# Designing an antibody against a FeoA-like protein

The target is a bacterial ferrous iron transporter FeoA-like domain-containing protein.

Target sequence: MADAVPGKKYRIIKIDSGCRLNSRLCAMGFIPGEIFYVSGASRGGPLCVFIKGTKFAIGKGMAEKIQIREI

Starting antibody Fv, numbered sequentially along each chain: VH: QVQLQQSGAEVMKPGASVKISCKGTGYTFTFYSIEWVKQRPGHGLERIGEIIPILDSVNYNEKFRGKATFTADKSSKTAYMQLSSLTSEDSAVYYCARWQGGREPDVYWGQGTSVTVSS VL: DVLMTQTPLSLPVSLGDQASISCRSSQSLLRINGNNYLEWYLQKPGQSPKLLIYKASNRASGVPDRFSGSGSGTDFTLKISRVEAEDLGVYYCFQTSHDPYTFGGGTKLEIK

Predicted starting complex, target first:
Amino acid sequence: MADAVPGKKYRIIKIDSGCRLNSRLCAMGFIPGEIFYVSGASRGGPLCVFIKGTKFAIGKGMAEKIQIREI
Amino acid sequence: QVQLQQSGAEVMKPGASVKISCKGTGYTFTFYSIEWVKQRPGHGLERIGEIIPILDSVNYNEKFRGKATFTADKSSKTAYMQLSSLTSEDSAVYYCARWQGGREPDVYWGQGTSVTVSS
Amino acid sequence: DVLMTQTPLSLPVSLGDQASISCRSSQSLLRINGNNYLEWYLQKPGQSPKLLIYKASNRASGVPDRFSGSGSGTDFTLKISRVEAEDLGVYYCFQTSHDPYTFGGGTKLEIK
């Protein structure tokens, strides 16, 4: 996820994290199969994304644990 | 083509403030943060921090907190860095930079802005 | 802040020599995903820095194969197998594993 490109859409494939991180991400709506749009990026994170119209900023540590595919 | 055009050289007195501009063209300005880097002879490169226009947020290296202030004007596609309370240690070339995107961490560099602080 | 120490500060060479530049970090740059976020840049006189190596060992696009990066954790090396005139300038290591991102002090590669 850390190298995602602004202006593109991605699908969440897998979240490689401990129970604490998975719980927080799932509560925010980040689950496998969900689609998000990247609206901003900085080198090495953070990423600004939209999921279902809600804006999130995803830090480098979280982004490293999220596997994605461009759609 | 992505270009970062910076304002011209400044000669300043100690205690003054200076504002450096960085205009980004050839891309959607809010898609990428603008990073700021200081280069002094004999001290190499120092990353000052970044401004993230889509979030209206800034991130400073703590060493520069209170010295540097970042702003951006989305309508003019211009980022600004203000340096306050200038001393001779602030004499440097200052660069803005934008990540090129993709797999590689390379950046587009501005041409640099020389600031000289002299009494 | 992570301190990045480069050695040597100046490296005089003859053209065709092998050159080796060291970068040591005060903290490990190895992240949980198995990557070391260590970059090497060359700044030629009058130019902006250019990326040579990223993630410790990956050559950037367009960089000749005479440049190689190695190392992990806290010790990293840039090697140039045969120095050419276009390789002269100041080399910087740069880490993005820890905030704030920090540069090494630089190594000037120059002719004897």
């Amino acid at each position: 996820m850390a190298d995602a490109v602004p202006g593109k859409k991605y699908r969440i494939i897998k979240i490689d994290s401990g129970c604490r991180l998975n719980s927080r991400l799932c509560a925010m709506g980040f689950i496998p199969g969900e689609i998000f749009y990247v609206s901003g990026a900085s080198r090495g994170g953070p990423l600004c994304v939209f999921i279902k119209g809600t804006k999130f900023a995803i830090g480098k540590g979280m982004a490293e644990k999220i596997q994605i595919r461009e759609i | 083509q992505v270009q970062l055009q910076q304002s011209g050289a400044e000669v300043m007195k100690p205690g003054a403030s200076v504002k450096i501009s960085c205009k980004g063209t050839g891309y959607t300005f809010t898609f990428y943060s603008i990073e700021w880097v200081k280069q002094r002879p004999g001290h190499g490169l120092e990353r000052i921090g970044e401004i993230i226009p889509i979030l209206d947020s800034v991130n400073y290296n703590e060493k520069f907190r209170g010295k540097a202030t970042f702003t951006a004007d989305k309508s003019s596609k211009t980022a600004y860095m203000q340096l306050s309370s200038l001393t001779s240690e602030d004499s440097a070339v200052y660069y803005c930079a934008r990540w090129q995107g993709g797999r590689e961490p390379d950046v587009y560099w501005g041409q640099g802005t020389s600031v000289t602080v002299s009494s | 802040d992570v301190l990045m120490t480069q050695t040597p500060l100046s490296l005089p060479v003859s053209l065709g020599d092998q050159a080796s530049i060291s970068c040591r970090s005060s903290q490990s740059l190895l992240r949980i995903n198995g990557n070391n976020y260590l970059e090497w840049y060359l700044q030629k006189p009058g130019q902006s820095p250019k990326l040579l190596i990223y993630k410790a060992s990956n050559r950037a696009s367009g960089v000749p194969d005479r440049f190689s990066g190695s190392g992990s954790g806290t010790d990293f090396t840039l090697k140039i197998s045969r120095v050419e005139a276009e390789d002269l300038g100041v080399y910087y290591c740069f880490q993005t594993s820890h905030d704030p991102y920090t540069f090494g002090g630089g190594t000037k590669l120059e002719i004897k």

Every structure here is computed, so every effect on binding is a prediction rather than a measurement.

## The CDR1 loops and their neighbours

Q: Heavy Pro105 hydrogen-bonds through its backbone to target Arg43, and light Arg31 forms a salt bridge with target Glu64. Does swapping heavy Pro105 to His and light Arg31 to His do anything to binding?

A: Yes, it weakens predicted binding. Neither histidine keeps a steady contact, so either lost interaction could be responsible. The starting design remains the incumbent, the best so far.

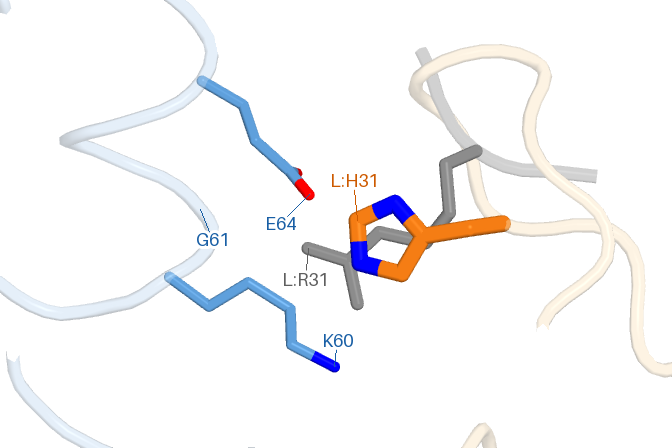
Light Arg31 to His, with the old side chain gray, the new one orange, and target Lys60, Gly61 and Glu64 blue. These views use one predicted model apiece and draw its polar contacts as dashes; the text follows the consensus of the predictions, so the two can differ.

Q: Heavy Phe31 rests against target Pro6 and Gly7, while light Asn33 grazes target Glu64. Would a design with heavy Phe31 to Leu and light Asn33 to Leu outcompete the incumbent?

A: No, it is predicted to lose badly. Its modelled position on the target is too uncertain for contacts to explain why.

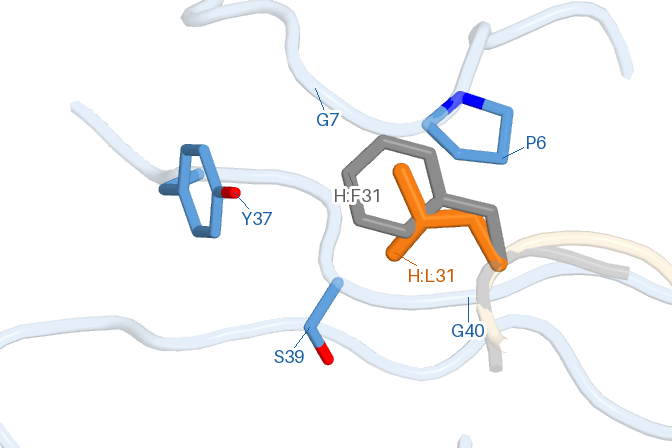
Heavy Phe31 to Leu, beside target Pro6, Gly7 and Tyr37.

Q: Heavy Arg103 brushes target Asp3, and light Tyr101 skims target Arg43, Gly44, Gly45 and Lys60. Do heavy Arg103 to Lys and light Tyr101 to Val make the antibody stickier?

A: No, it is modelled as less sticky. The lysine finds no steady partner, the valine only grazes target Arg43 and Gly44, and heavy Trp99 and Val107 lose some packing. A looser fit around this target loop may be the cost.

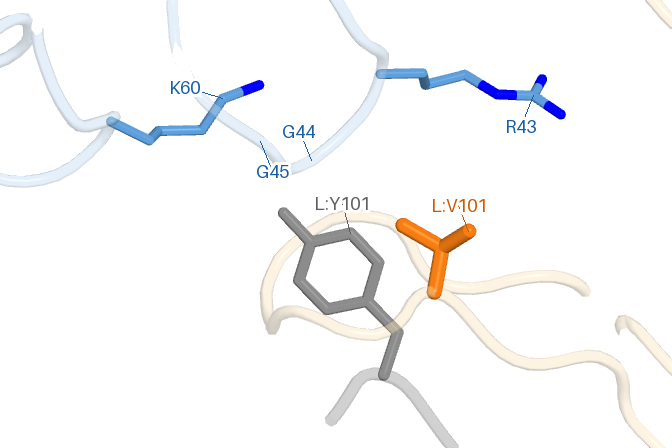
Light Tyr101 to Val, beside target Arg43, Gly44, Gly45 and Lys60.

Q: Heavy Phe31 lies against target Pro6 and Gly7, and heavy Glu50 just reaches target Ser42 and Pro46. How do heavy Phe31 to Tyr and heavy Glu50 to Tyr affect the thermodynamic favourability of binding?

A: Computed favourability goes down. Yet heavy Tyr31 adds a hydrogen bond to target Tyr37, and heavy Tyr50 one to the backbone of target Gly44. Removing a negative charge near target Arg43 may outweigh both.

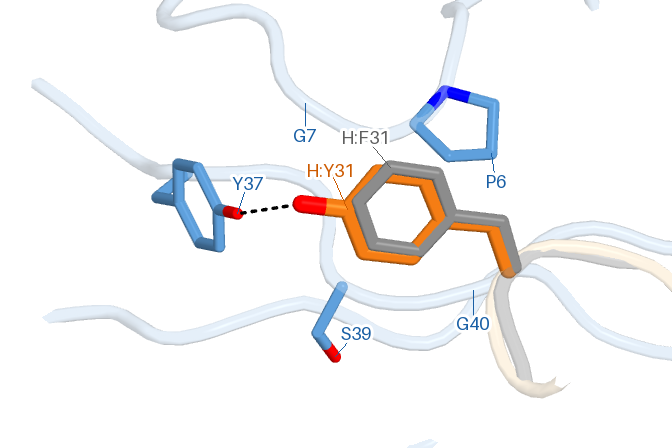
Heavy Phe31 to Tyr, beside target Pro6, Gly7 and Tyr37.

## Around target Ser42 and Arg43

Q: Heavy Glu50 grazes target Ser42 and Pro46, as light Phe94 does target Arg43. What do heavy Glu50 to Asn and light Phe94 to Gln do to the bound state?

A: It is predicted to be greatly destabilised. No reliable arrangement emerges, so contacts cannot tell us whether the missing charge or the missing ring matters more.

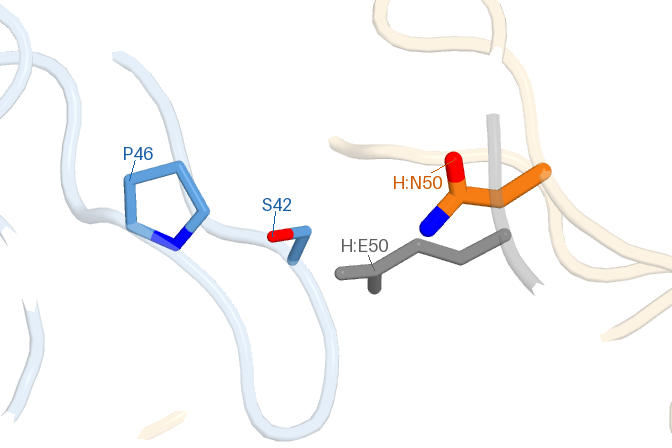
Heavy Glu50 to Asn, beside target Ser42 and Pro46.

Q: Heavy Ile52 sits against target Pro46, and light Glu39 pairs with target Arg43. Are heavy Ile52 to Leu and light Glu39 to Asp tolerated without loss of affinity?

A: Yes, predicted affinity even improves, and this design becomes the incumbent. The leucine lies along target Gly40, Ala41 and Ser42, while the shorter aspartate keeps the salt bridge. Leucine's different branching may suit these small residues, though neither swap is tested alone.

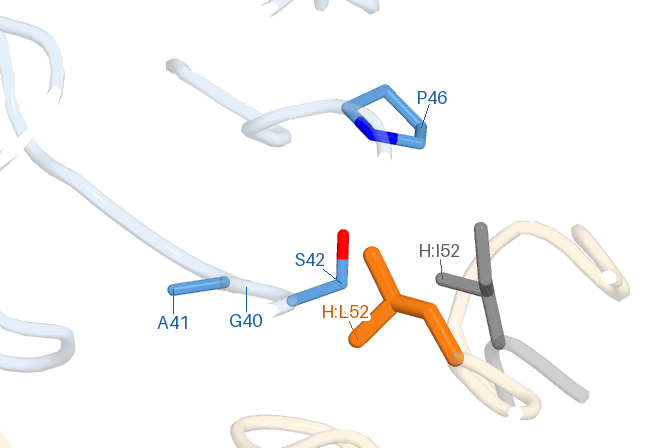
Heavy Ile52 to Leu, beside target Gly40, Ala41, Ser42 and Pro46.

Q: Heavy Trp99 presses against target Arg43, which heavy Val107 only brushes. Do heavy Trp99 to Phe and heavy Val107 to Gly change binding at all?

A: Not really: the prediction is about neutral, and the incumbent stays. The phenylalanine covers target Ala41, Ser42 and Arg43, and the glycine makes no steady contact. A smaller aromatic ring seems sufficient here.

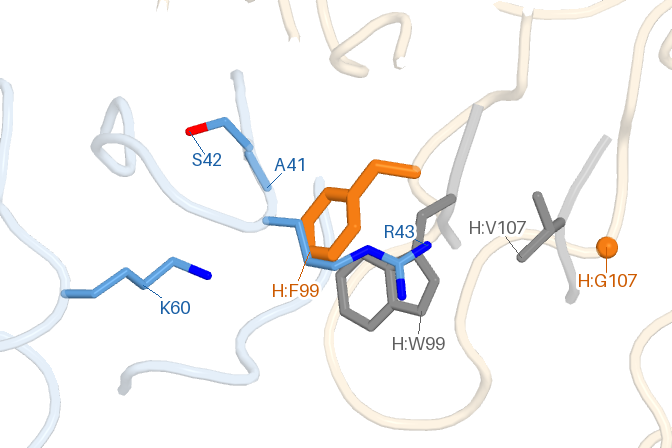
Heavy Trp99 to Phe and heavy Val107 to Gly, beside target Ala41, Ser42 and Arg43.

Q: Heavy Leu52 lines target Gly40, Ala41 and Ser42, and light Tyr37 skims target Asp3. Would a design with heavy Leu52 to Phe and light Tyr37 to Arg outcompete the incumbent?

A: Plausibly not; they are modelled as evenly matched, so neither swap is kept. The phenylalanine trades target Ser42 for Pro46. The arginine gains a salt bridge with target Asp3 but approaches target Lys60, so attraction and repulsion may cancel.

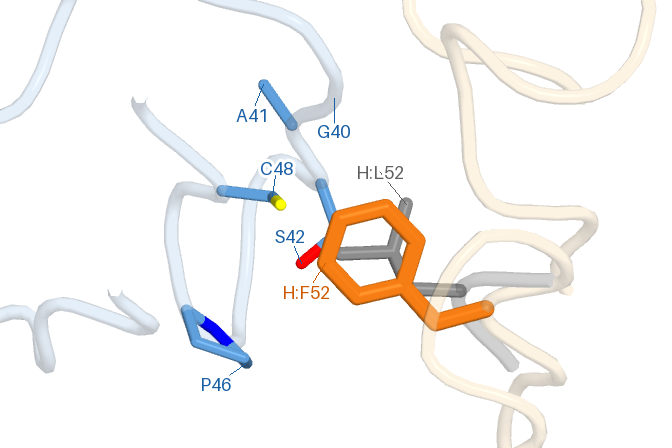
Heavy Leu52 to Phe, beside target Gly40, Ala41, Ser42 and Pro46.

Q: Heavy Ser33 touches target Ser42 and shares a backbone hydrogen bond with target Ala41, while light Asp39 pairs with target Arg43. Do heavy Ser33 to Glu and light Asp39 to His make the antibody stickier?

A: No, it is expected to be far less sticky, and no dependable complex emerges. Crowding by the longer glutamate and removal of an acidic partner for target Arg43 are both possible causes.

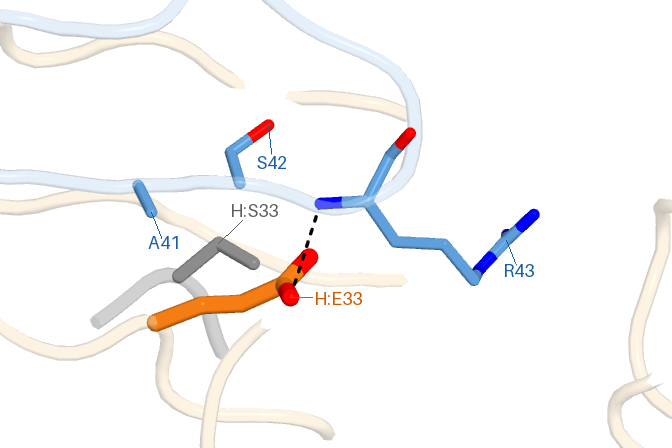
Heavy Ser33 to Glu, beside target Ala41, Ser42 and Arg43.

Q: With heavy Ser33 against target Ala41 and Ser42, and heavy Val107 grazing target Arg43, how do heavy Ser33 to Thr and heavy Val107 to Tyr affect the favourability of binding?

A: Computed favourability falls sharply. The threonine still touches target Ser42 but loses the backbone bond to Ala41, and heavy Glu35 loses its salt bridge with target Arg43. Added bulk at either position may shift the target loop.

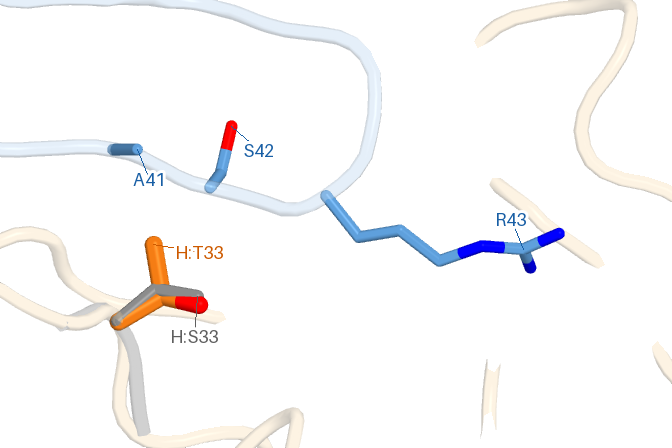
Heavy Ser33 to Thr, beside target Ala41, Ser42 and Arg43.

## The target strands bearing Ser39 and Cys48

Q: Heavy Phe31 contacts target Pro6, Gly7 and Ser39, while light Asp99 has no steady partner. How would you characterise the impact of heavy Phe31 to Arg and light Asp99 to Ser on the bound state?

A: The modelled bound state is stabilised, and both swaps join the incumbent. The arginine retains packing against target Pro6 and Ser39 and hydrogen-bonds to target Tyr37. Heavy Gly102 gains a backbone bond to target Asp3. Heavy Tyr31 also reaches target Tyr37 in a losing design, so that bond guarantees nothing. The serine makes no steady contact, but removing a charge could still contribute.

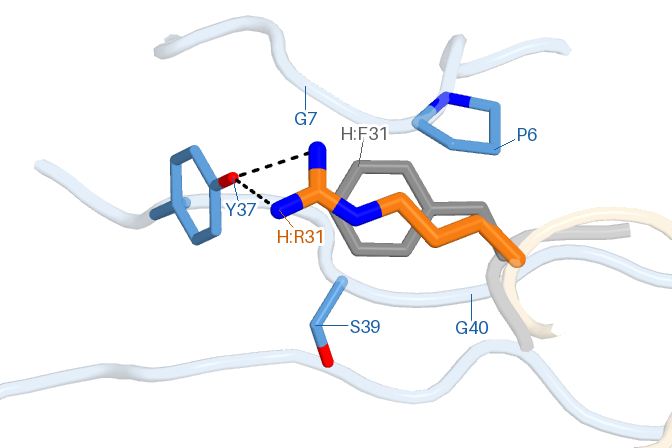
Heavy Phe31 to Arg, beside target Pro6, Tyr37 and Ser39.

Q: Heavy Ile54 leans on target Ser39, and light Phe94 brushes target Arg43. Are heavy Ile54 to Ser and light Phe94 to Tyr tolerated without loss of affinity?

A: No, predicted affinity drops. Both new residues make only glancing contacts, and the salt bridge from heavy Glu35 to target Arg43 disappears. Reduced packing, or the tyrosine's hydroxyl near that arginine, may be responsible.

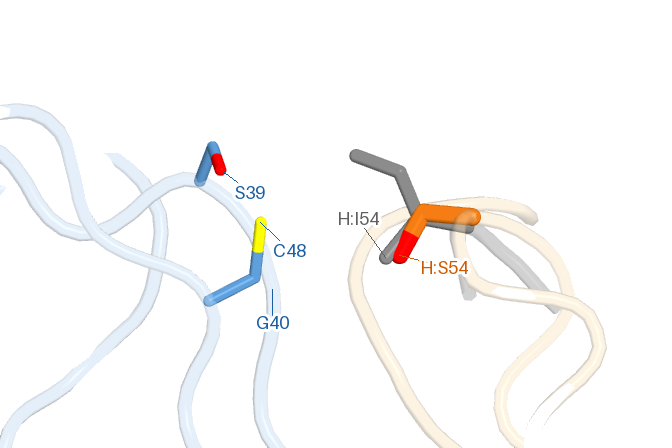
Heavy Ile54 to Ser, beside target Ser39, Gly40 and Cys48.

Q: Heavy Leu55 rests on target Pro46 and Cys48, and light Tyr37 just reaches target Asp3. Do heavy Leu55 to Ile and light Tyr37 to Asn do anything to binding?

A: Yes, they strengthen predicted binding, and both are carried forward. The isoleucine keeps only target Cys48 and the asparagine has no steady partner, so the contacts do not explain the gain.

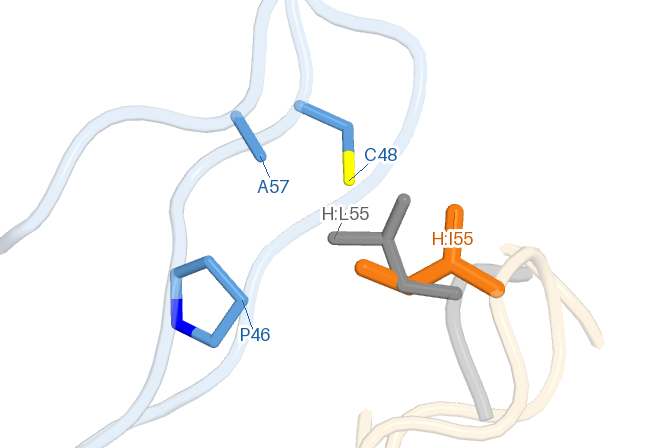
Heavy Leu55 to Ile, beside target Pro46, Cys48 and Ala57.

## Light CDR3 and the target's Arg43 loop

Q: Heavy Glu50 now hydrogen-bonds to the backbone of target Arg43, Gly44 and Gly45, while light Tyr101 nestles against the first two. Would a design with heavy Glu50 to Phe and light Tyr101 to Lys outcompete the incumbent?

A: No, it is predicted to lose by a wide margin. The phenylalanine touches target Ser42 and Pro46, but its ring cannot replace those hydrogen bonds. The lysine keeps a bond to the backbone of target Arg43 without the tyrosine's packing, and heavy Glu35 loses its salt bridge. Together, these losses probably loosen the hold on the loop.

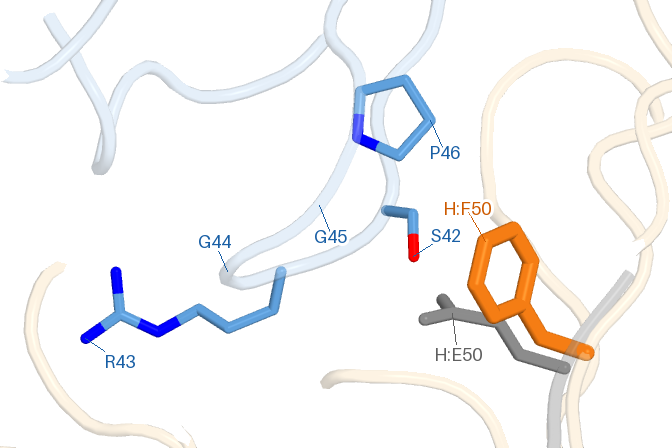
Heavy Glu50 to Phe, beside target Ser42, Arg43, Gly44, Gly45 and Pro46.

Q: Light Asn33 skims target Glu64, and light Phe94 grazes target Arg43. Do light Asn33 to Gly and light Phe94 to Leu make the antibody stickier?

A: No, it is modelled as far less sticky. Despite new hydrogen bonds to target Arg43, heavy Trp99, heavy Gly102 and light Ile32 lose contacts with target Ser42, Asp3 and Glu64, respectively. The replaced residues may help position other parts of the binding site.

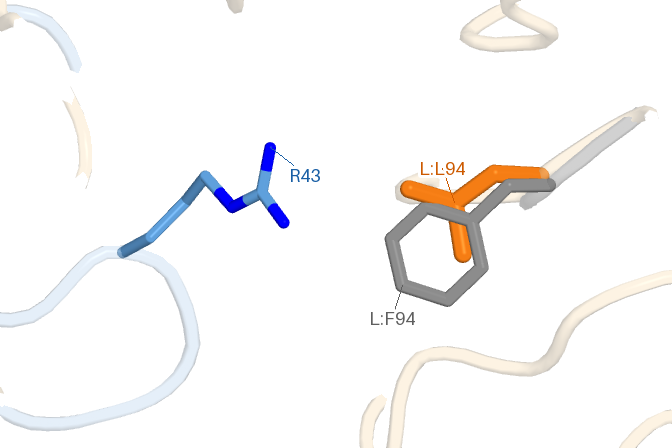
Light Phe94 to Leu, beside target Arg43.

## The whole interface

The best design carries heavy Phe31 to Arg, Ile52 to Leu and Leu55 to Ile, with light Tyr37 to Asn, Glu39 to Asp and Asp99 to Ser. It is predicted to bind far better than the starting design.

Its sequence: VH: QVQLQQSGAEVMKPGASVKISCKGTGYTFTRYSIEWVKQRPGHGLERIGEILPIIDSVNYNEKFRGKATFTADKSSKTAYMQLSSLTSEDSAVYYCARWQGGREPDVYWGQGTSVTVSS VL: DVLMTQTPLSLPVSLGDQASISCRSSQSLLRINGNNNLDWYLQKPGQSPKLLIYKASNRASGVPDRFSGSGSGTDFTLKISRVEAEDLGVYYCFQTSHSPYTFGGGTKLEIK

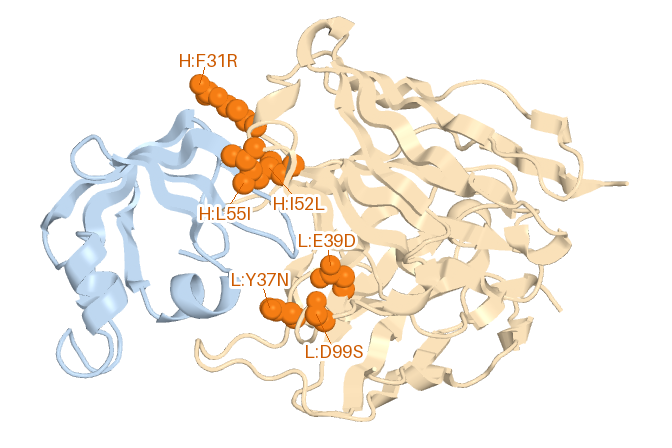
The final complex, with the target pale blue, the antibody pale orange and the changed side chains as orange spheres.

The predictions favour surrounding target Arg43 with acids at heavy 35 and light 39 and aromatic rings at heavy 99 and light 101. They also favour gripping that loop's backbone with heavy Glu50 and a small heavy Ser33. Hydrophobic side chains at heavy 52, 54 and 55 suit target Ala41, Ser39 and Cys48. Further out, heavy Arg31 meets target Pro6 and Tyr37, while light Arg31, light Lys55 and heavy Arg103 pair with target Glu64, Asp3 and Glu70, respectively.

They disfavour enlarging heavy Ser33, disturbing the heavy Glu35 salt bridge, or replacing heavy Glu50 or light Tyr101. They also favour keeping light Asn33 and Phe94, faint as their contacts are. Because every swap comes paired with another, each single-position preference remains an inference.